# Antibody Fv designs against a HIT domain-containing protein

Target, a HIT domain-containing protein: MASNGEPQQDCLFCKIVAGEVPATLVRETDTTVAFRDINPQAPTHVLVIPKAHYPDAASLAAAAPEVAADVLREAGEVAALEKITPADGEGPGVGYRVVFNTGAGAGQTVFHAHAHVLGGRGLEWPPG

Starting design, with the heavy and light chains each numbered sequentially: VH: EVQLQQSGPELVKPGASVKMSCKASGYIFTYAFMHWVKQKPGQGLEWIGYIIPILELVKYNEKFKGKATLTSDKSSSTAYMELSSLTSEDSAVYYCARSDDEYYWGQGTLVTVSA VL: DIVMTQSPATLSVTPGDRVSLSCRASQSIKTHLHWYRQKSHESPRLLIKYANELASGIPSRFSGSGSGSDFTLSINSVEPEDVGVYYCQNNYTTPNTFGSGTKLEIK

Computed backbone of the complex, before any changes:
Amino acid sequence: MASNGEPQQDCLFCKIVAGEVPATLVRETDTTVAFRDINPQAPTHVLVIPKAHYPDAASLAAAAPEVAADVLREAGEVAALEKITPADGEGPGVGYRVVFNTGAGAGQTVFHAHAHVLGGRGLEWPPG
Amino acid sequence: EVQLQQSGPELVKPGASVKMSCKASGYIFTYAFMHWVKQKPGQGLEWIGYIIPILELVKYNEKFKGKATLTSDKSSSTAYMELSSLTSEDSAVYYCARSDDEYYWGQGTLVTVSA
Amino acid sequence: DIVMTQSPATLSVTPGDRVSLSCRASQSIKTHLHWYRQKSHESPRLLIKYANELASGIPSRFSGSGSGSDFTLSINSVEPEDVGVYYCQNNYTTPNTFGSGTKLEIK
């Protein structure tokens, strides 16, 4: 695996970062992109990704900790834009969950680190 | 486990069209890239193109534009390739190959174009 | 289009030999190079991804090296089942061209 952050050709998210594949963008910074999940599982379902390619969150955090922090910061900014923070109200439509799936056994389907920002409805246990 | 099951061999006449299938299982079909590769008897491998099923987005090798058409059906996890205006140069084994973190290949579909 | 040049065209060896297969790209493809083996009457099988990463289920006698435009596949002790044609593939930009192959045979 090219673990130096280089884009990969057969990575859907690398192609979205490059503008080669369309996506519904929500936010963009120097190091991150946020866009809507094509198959949303909640009223808000936004993916926040590093522009650099790392296969999962642990690899990202080990290789580029400042970018990992940027992803988490941007997840919060997405929640603010989507008006799903605790400050936006009370009850099951506010509050949000940030999820990183790692490995096929946990439902990871694109091996480019990405945070799911989920909200806009009640979120329950068990988480899956 | 990932499996790609391709449709059976085709014997067709020049000028006709043929549509072959590649049924996927063991992974999330819609987000992966599905590639198609040609191999003429006794020869090397030639890349045809890929499809990204979730977007129905296709990229072709220029050599195969107008010859090959790539489609997919998400509900059946099946990718398709249609070859048109067949000539003897189209006689080959055609492979589908799933590409993400690992490459997996189907068993191939033999196409024989014979008068 | 990136041209992938493999050498030698044919390599005849004795079991136990260490062998190296060469692949050269006409321009830099960084580390985006895959190696496959195709046995007679079978589909290709991925051996090495991204120049030096061993694919799942592939024996450790296989290894890859190189970057940029010059790449090598090594087999440190050839076994009879390694007979086949070995292909390199550009995975850096489309079209994802293949080399012409190196045929490995047992003497």

All structures here were generated by a model, and the effects on binding were predicted from them rather than measured.

## 1. Heavy I52T

Heavy I52T, in CDR-H2, made predicted binding far weaker than in the starting design. The isoleucine had rested against L12, in a helix of the target. With threonine, the model could not place the antibody reliably, so there were no new contacts to compare. A shorter, polar side chain probably made a poor partner for the leucine.

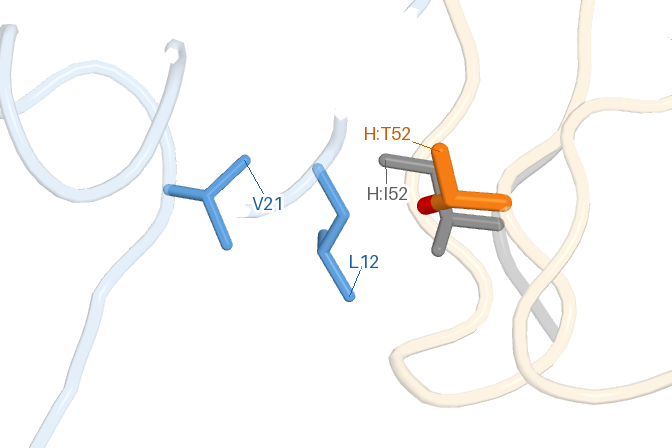
Heavy I52T beside target L12 and V21, with the old side chain in gray, the new one in orange and target residues in blue. Throughout, dashed lines are the polar contacts of just the one model drawn; the text counts only contacts that most of the models share.

## 2. Light N91D

Light N91D, in CDR-L3, left predicted affinity about the same. The asparagine had only grazed target Q9 and D10. Aspartate made firmer contact with Q9 but brought a negative charge close to D10. Heavy Y103 also lost its hydrogen bond to target D10, and light E53 lost contacts with target M1 and A2. The gain and losses may have offset each other, and the starting design remained the running best.

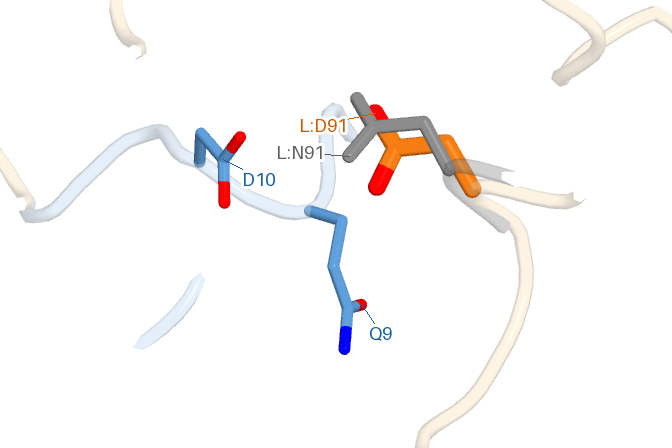
Light N91D with target Q9 and D10.

## 3. Heavy F33W

With heavy F33W, in CDR-H1, the design was far less likely to bind, by the model. Phenylalanine had nestled among target D10, C11, L12 and K15, where a loop meets a helix. The tryptophan design gave no dependable complex. Its larger double ring may not have fitted that space, and the mutation was dropped.

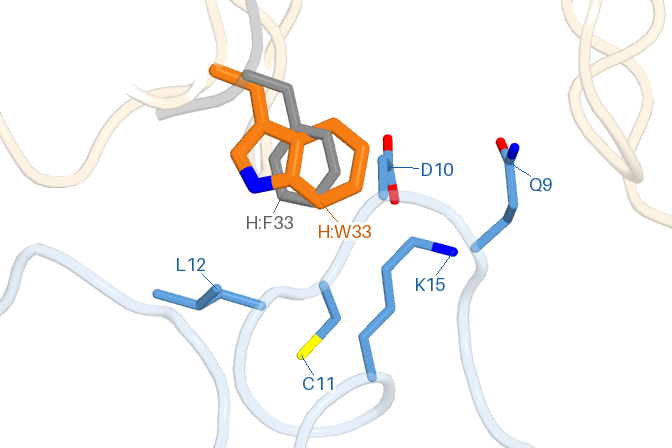
Heavy F33W with target Q9, D10, C11, L12 and K15.

## 4. Heavy D100N

Predicted affinity increased with heavy D100N, in CDR-H3. Asparagine kept the aspartate's contact with target F111 and added a hydrogen bond to the backbone of target T109. An amide can donate a hydrogen bond where a carboxylate cannot, and it puts no charge beside the aromatic ring. Either property could explain the gain, which came even though heavy H35 lost its hydrogen bond to target D10. This design became the running best.

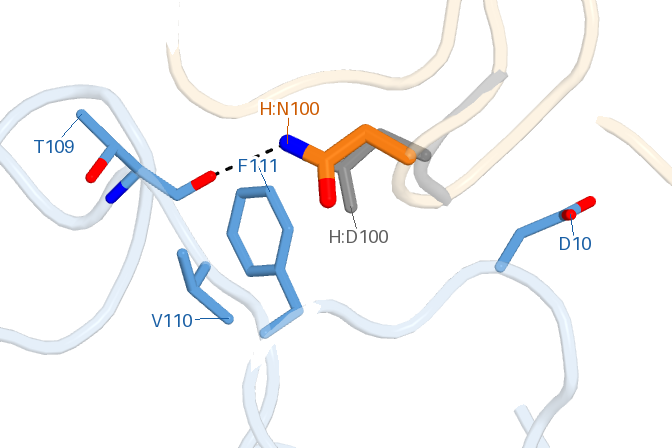
Heavy D100N with target D10, T109, V110 and F111.

## 5. Light T93K

The predicted effect of light T93K, in CDR-L3, was roughly neutral. Threonine had made only glancing contact with target Q9. The lysine formed a hydrogen bond to Q9, but through its backbone, which needs no particular side chain. Light N96 also bonded to Q9, while light K30 lost a salt bridge with target E6. This looked like an even trade, and the mutation was not kept.

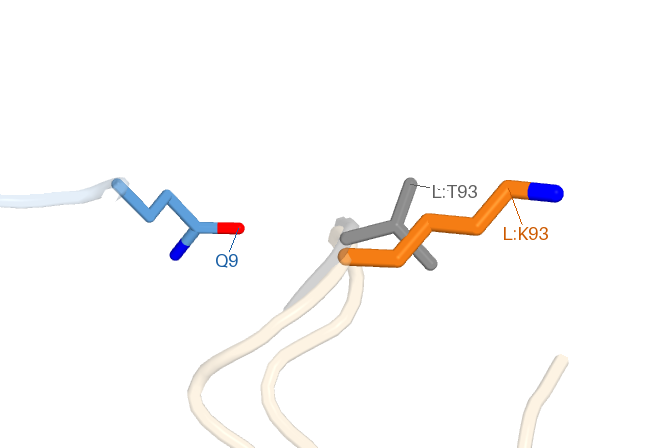
Light T93K with target Q9.

## 6. Heavy I54V

Heavy I54V, in CDR-H2, made little difference to predicted binding. Valine lay against target I38 just as isoleucine had, suggesting that either branched hydrophobic residue could serve here. The hydrogen bond from heavy H35 to target D10 returned without a clear benefit. The running best kept its isoleucine.

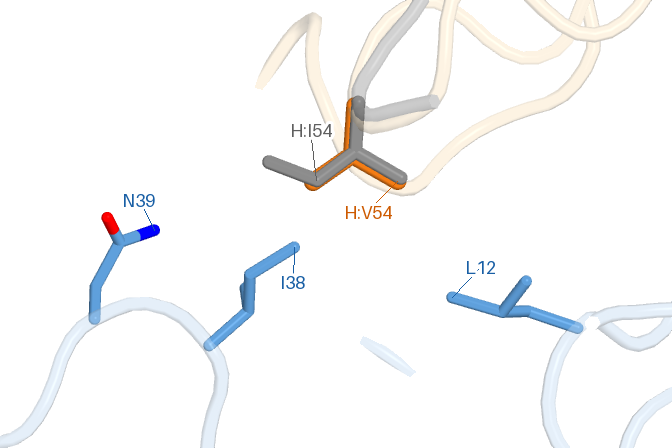
Heavy I54V with target L12, I38 and N39.

## 7. Heavy D101E, heavy Y103T and light N91K

Heavy D101E, heavy Y103T and light N91K together made predicted binding stronger. In CDR-H3, heavy E101 preserved the contact with target F111, while heavy T103 gave up the tyrosine's hydrogen bond and close contact with target D10. Light K91 formed a salt bridge with D10, which the asparagine had only brushed. Elsewhere, heavy H35 bonded to D10 again, light N96 bonded to target Q9, and heavy Y31 reached target I38.

Pairing a positive charge with the aspartate was a plausible source of the gain, but this design could not separate the three mutations. All were carried forward in the new running best.

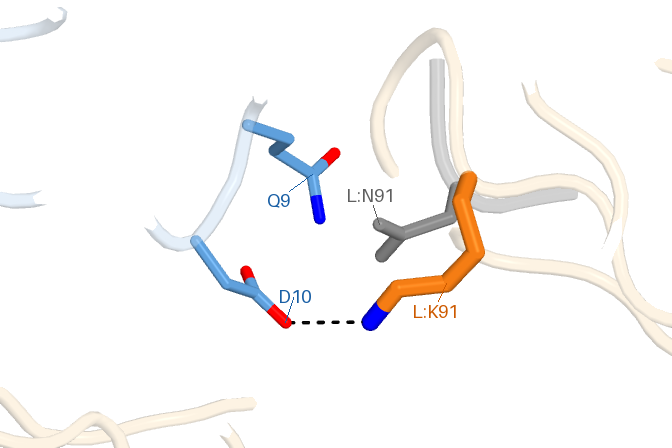
Light N91K with target Q9 and D10.

## 8. Heavy Y50I

Predicted affinity decreased with heavy Y50I, in CDR-H2. Tyrosine had lightly touched target K15, and isoleucine touched target D10 just as lightly. Such marginal contacts did not explain the decline, though the ring may have helped support neighboring binder side chains. The tyrosine stayed.

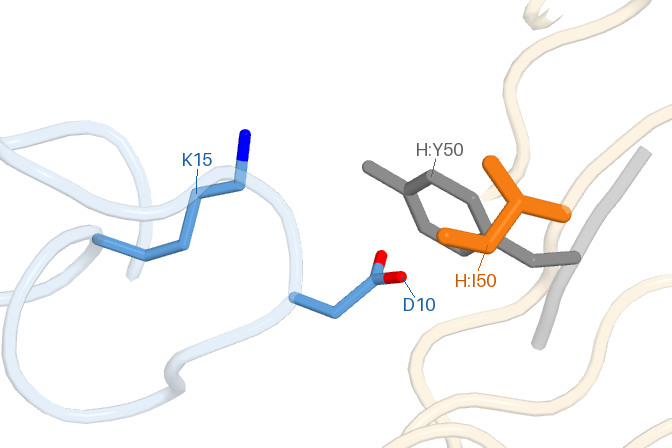
Heavy Y50I with target D10 and K15.

## 9. Heavy I28L, Y31R and L57D

The combination of heavy I28L, Y31R and L57D had a negative predicted effect. Heavy L28 kept the contact with target T109. Heavy R31 stayed against target V110 and formed a salt bridge with target D37, but lost the tyrosine's contact with target I38 and its hydrogen bond to target N39. Heavy L57 had skimmed target E20 and V21, whereas aspartate made no lasting contact. Light K30 gained a contact with target E6.

Losing the tyrosine's interactions or placing an acid near E20 could each have been costly, but no single mutation could be blamed. None was kept.

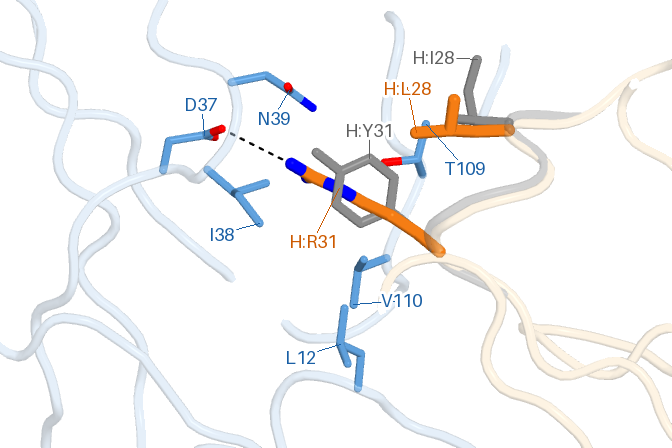
Heavy Y31R and I28L with target L12, D37, I38, N39, T109 and V110.

## 10. Heavy E56D

After heavy E56D, in CDR-H2, the design was about as likely to bind as the running best, by the model. Neither acid made consistent contact with the target, so shortening the side chain had little to disturb. Heavy Y31 lost its contact with target I38 at no evident cost. The running best was unchanged.

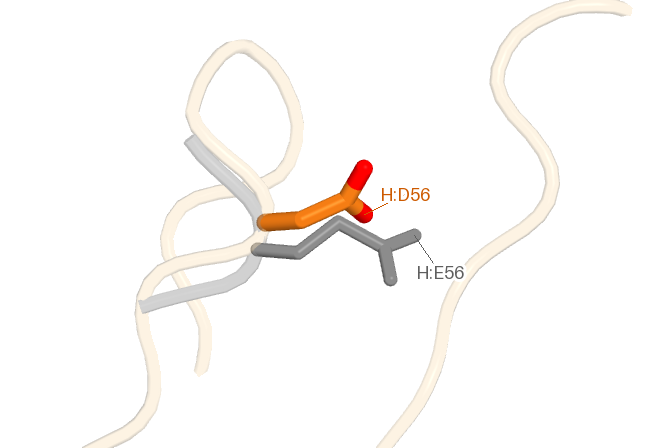
Heavy E56D, with no target residue close enough to be drawn.

## 11. Heavy I28L, heavy F33R and light N96M

Predicted affinity fell sharply with heavy I28L, heavy F33R and light N96M. The original residues had supplied, respectively, a contact with target T109, the fit against target D10, C11, L12 and K15, and a hydrogen bond to target Q9. The model found no trustworthy arrangement for the mutant complex. Arginine put a charge in place of a well-surrounded ring, and methionine lacked the asparagine's hydrogen-bonding amide. Either could have contributed, and the whole set was discarded.

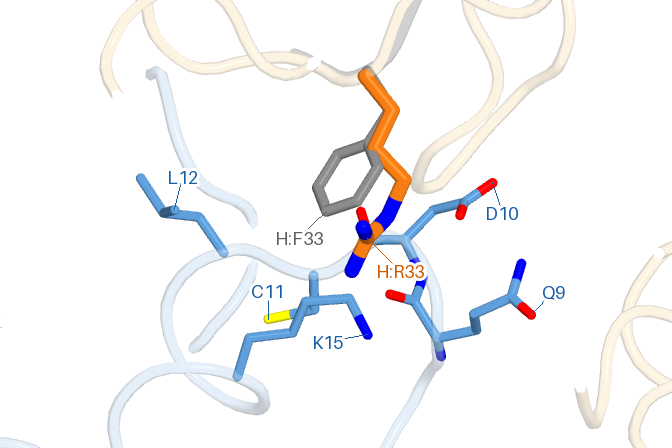
Heavy F33R, laid onto the earlier design's pose, with target Q9, D10, C11, L12 and K15.

## 12. Light K91S

Light K91S weakened predicted binding. Serine touched target Q9 but could not replace the lysine's salt bridge with target D10. Heavy N100 lost its bond to the target T109 backbone, light N96 its bond to Q9, and light E53 its contact with target A2. Gains between heavy I52 and target L12, and between light H32 and the target P7 backbone, evidently did not compensate.

This single mutation supported the idea that the lysine had contributed to the gain in design 7. The running best retained it.

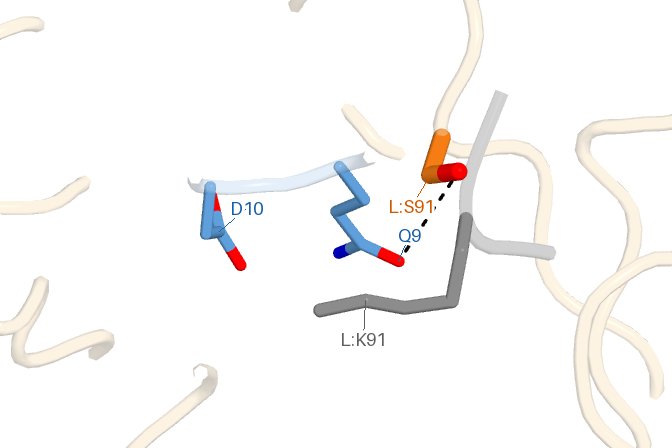
Light K91S with target Q9 and D10.

## 13. Heavy F33R

On its own, heavy F33R had a strongly negative predicted effect. The phenylalanine's contacts with target D10, C11, L12 and K15 gave way to a complex the model could not settle. Although D10 offered an opposite charge, arginine was probably ill suited to the nonpolar C11 and L12 and the positive K15. This mutation alone was enough to produce a decline like that in design 11, and it was not kept.

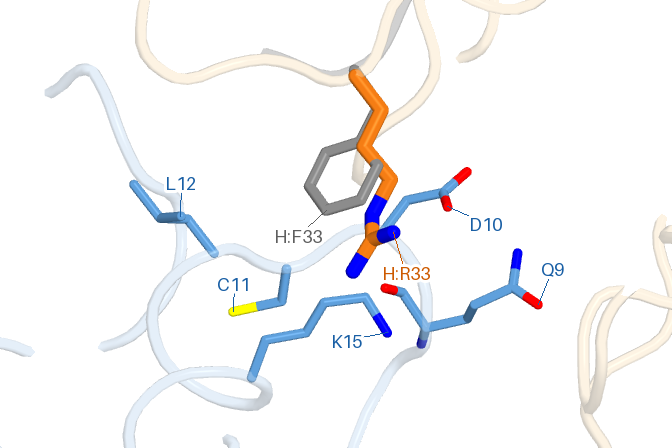
Heavy F33R, overlaid on the earlier design's pose, with target Q9, D10, C11, L12 and K15.

## 14. Heavy F33Y

Heavy F33Y made the design less likely to bind, by the model. Tyrosine kept the contact with target D10 and added a hydrogen bond to the target Q9 backbone, but lost the contacts with target C11, L12 and K15. Accommodating the hydroxyl may have shifted the ring away from the helix. The decline was milder than with tryptophan or arginine, but phenylalanine stayed.

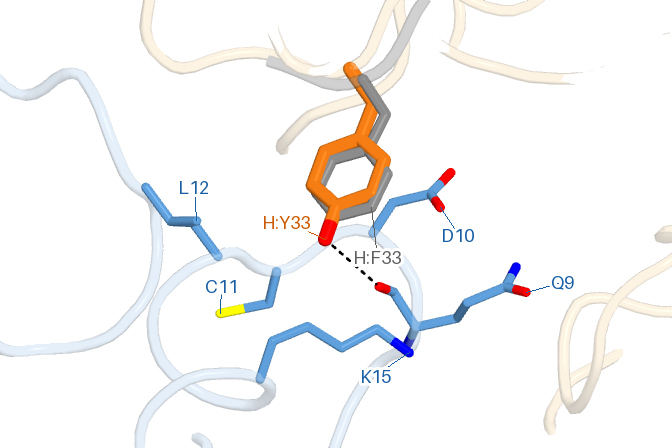
Heavy F33Y with target Q9, D10, C11, L12 and K15.

## 15. Heavy L55V

With heavy L55V, in CDR-H2, predicted affinity increased. Leucine had lain against target V21 and P22, and valine kept only V21. Neighboring heavy I54 gained a contact with target L12, while heavy Y31 lost its contact with target I38. The smaller side chain may have let the loop sit closer to L12, though the contacts did not clearly explain the gain. This design became the running best.

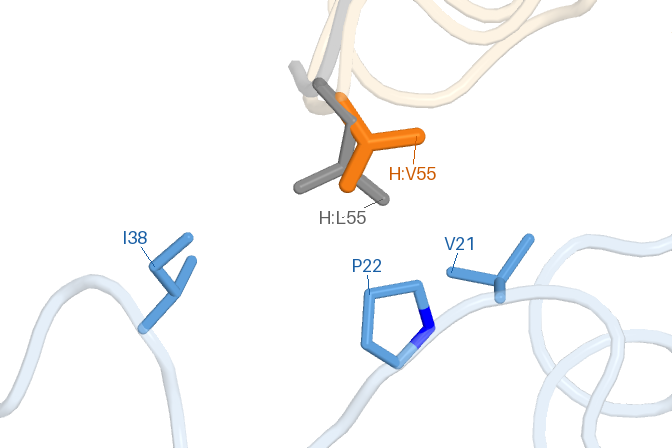
Heavy L55V with target V21, P22 and I38.

## The best design

Design 15 was the best overall, carrying heavy L55V, D100N, D101E and Y103T together with light N91K. Its predicted binding was far stronger than that of the starting design, and the model was confident in its interface.

Final sequence: VH: EVQLQQSGPELVKPGASVKMSCKASGYIFTYAFMHWVKQKPGQGLEWIGYIIPIVELVKYNEKFKGKATLTSDKSSSTAYMELSSLTSEDSAVYYCARSNEETYWGQGTLVTVSA VL: DIVMTQSPATLSVTPGDRVSLSCRASQSIKTHLHWYRQKSHESPRLLIKYANELASGIPSRFSGSGSGSDFTLSINSVEPEDVGVYYCQNKYTTPNTFGSGTKLEIK

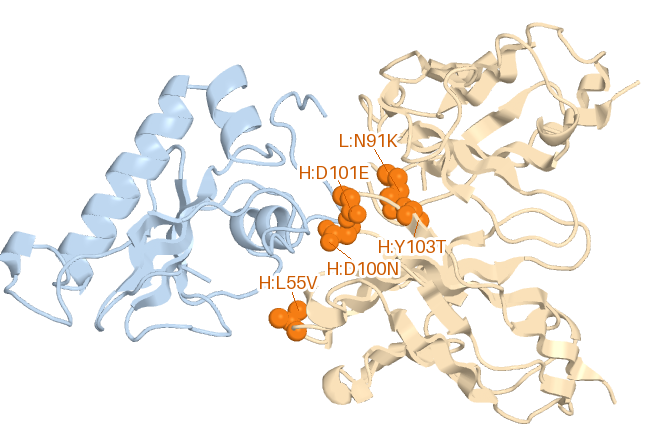
The final complex, with the target in pale blue, the binder in pale orange and side chains that differ from the start as orange spheres.

## What the predictions favor

Around target D10, the predictions favored a positive charge and hydrogen-bond donors: lysine at light 91, supported by heavy H35 and S99. Serine at light 91 did worse than lysine, and aspartate offered nothing over asparagine. Along the same target loop, light K30 paired with E6, light Y50 bonded to Q8 and light N96 to Q9, though none was mutated alone.

Near the target's L12–K15 helix, the predictions favored hydrophobic side chains of the right size. Phenylalanine at heavy 33 outperformed every replacement tried. Heavy 52 preferred isoleucine to threonine, even though its contact with L12 came and went. Heavy 54 accepted isoleucine or valine against target I38, and heavy 55 preferred valine to leucine against target V21.

At the target's T109–F111 loop, the predictions favored a neutral donor, asparagine, at heavy 100. Heavy I28, Y31 and E101 completed this patch, with Y31 also bonding to target N39.

The predictions argued against larger or more polar residues at heavy 33, threonine at heavy 52 and isoleucine at heavy 50. New polar contacts were no guarantee of improvement: both designs that gained one while giving up an aromatic residue's existing contacts in CDR-H1 had weaker predicted binding.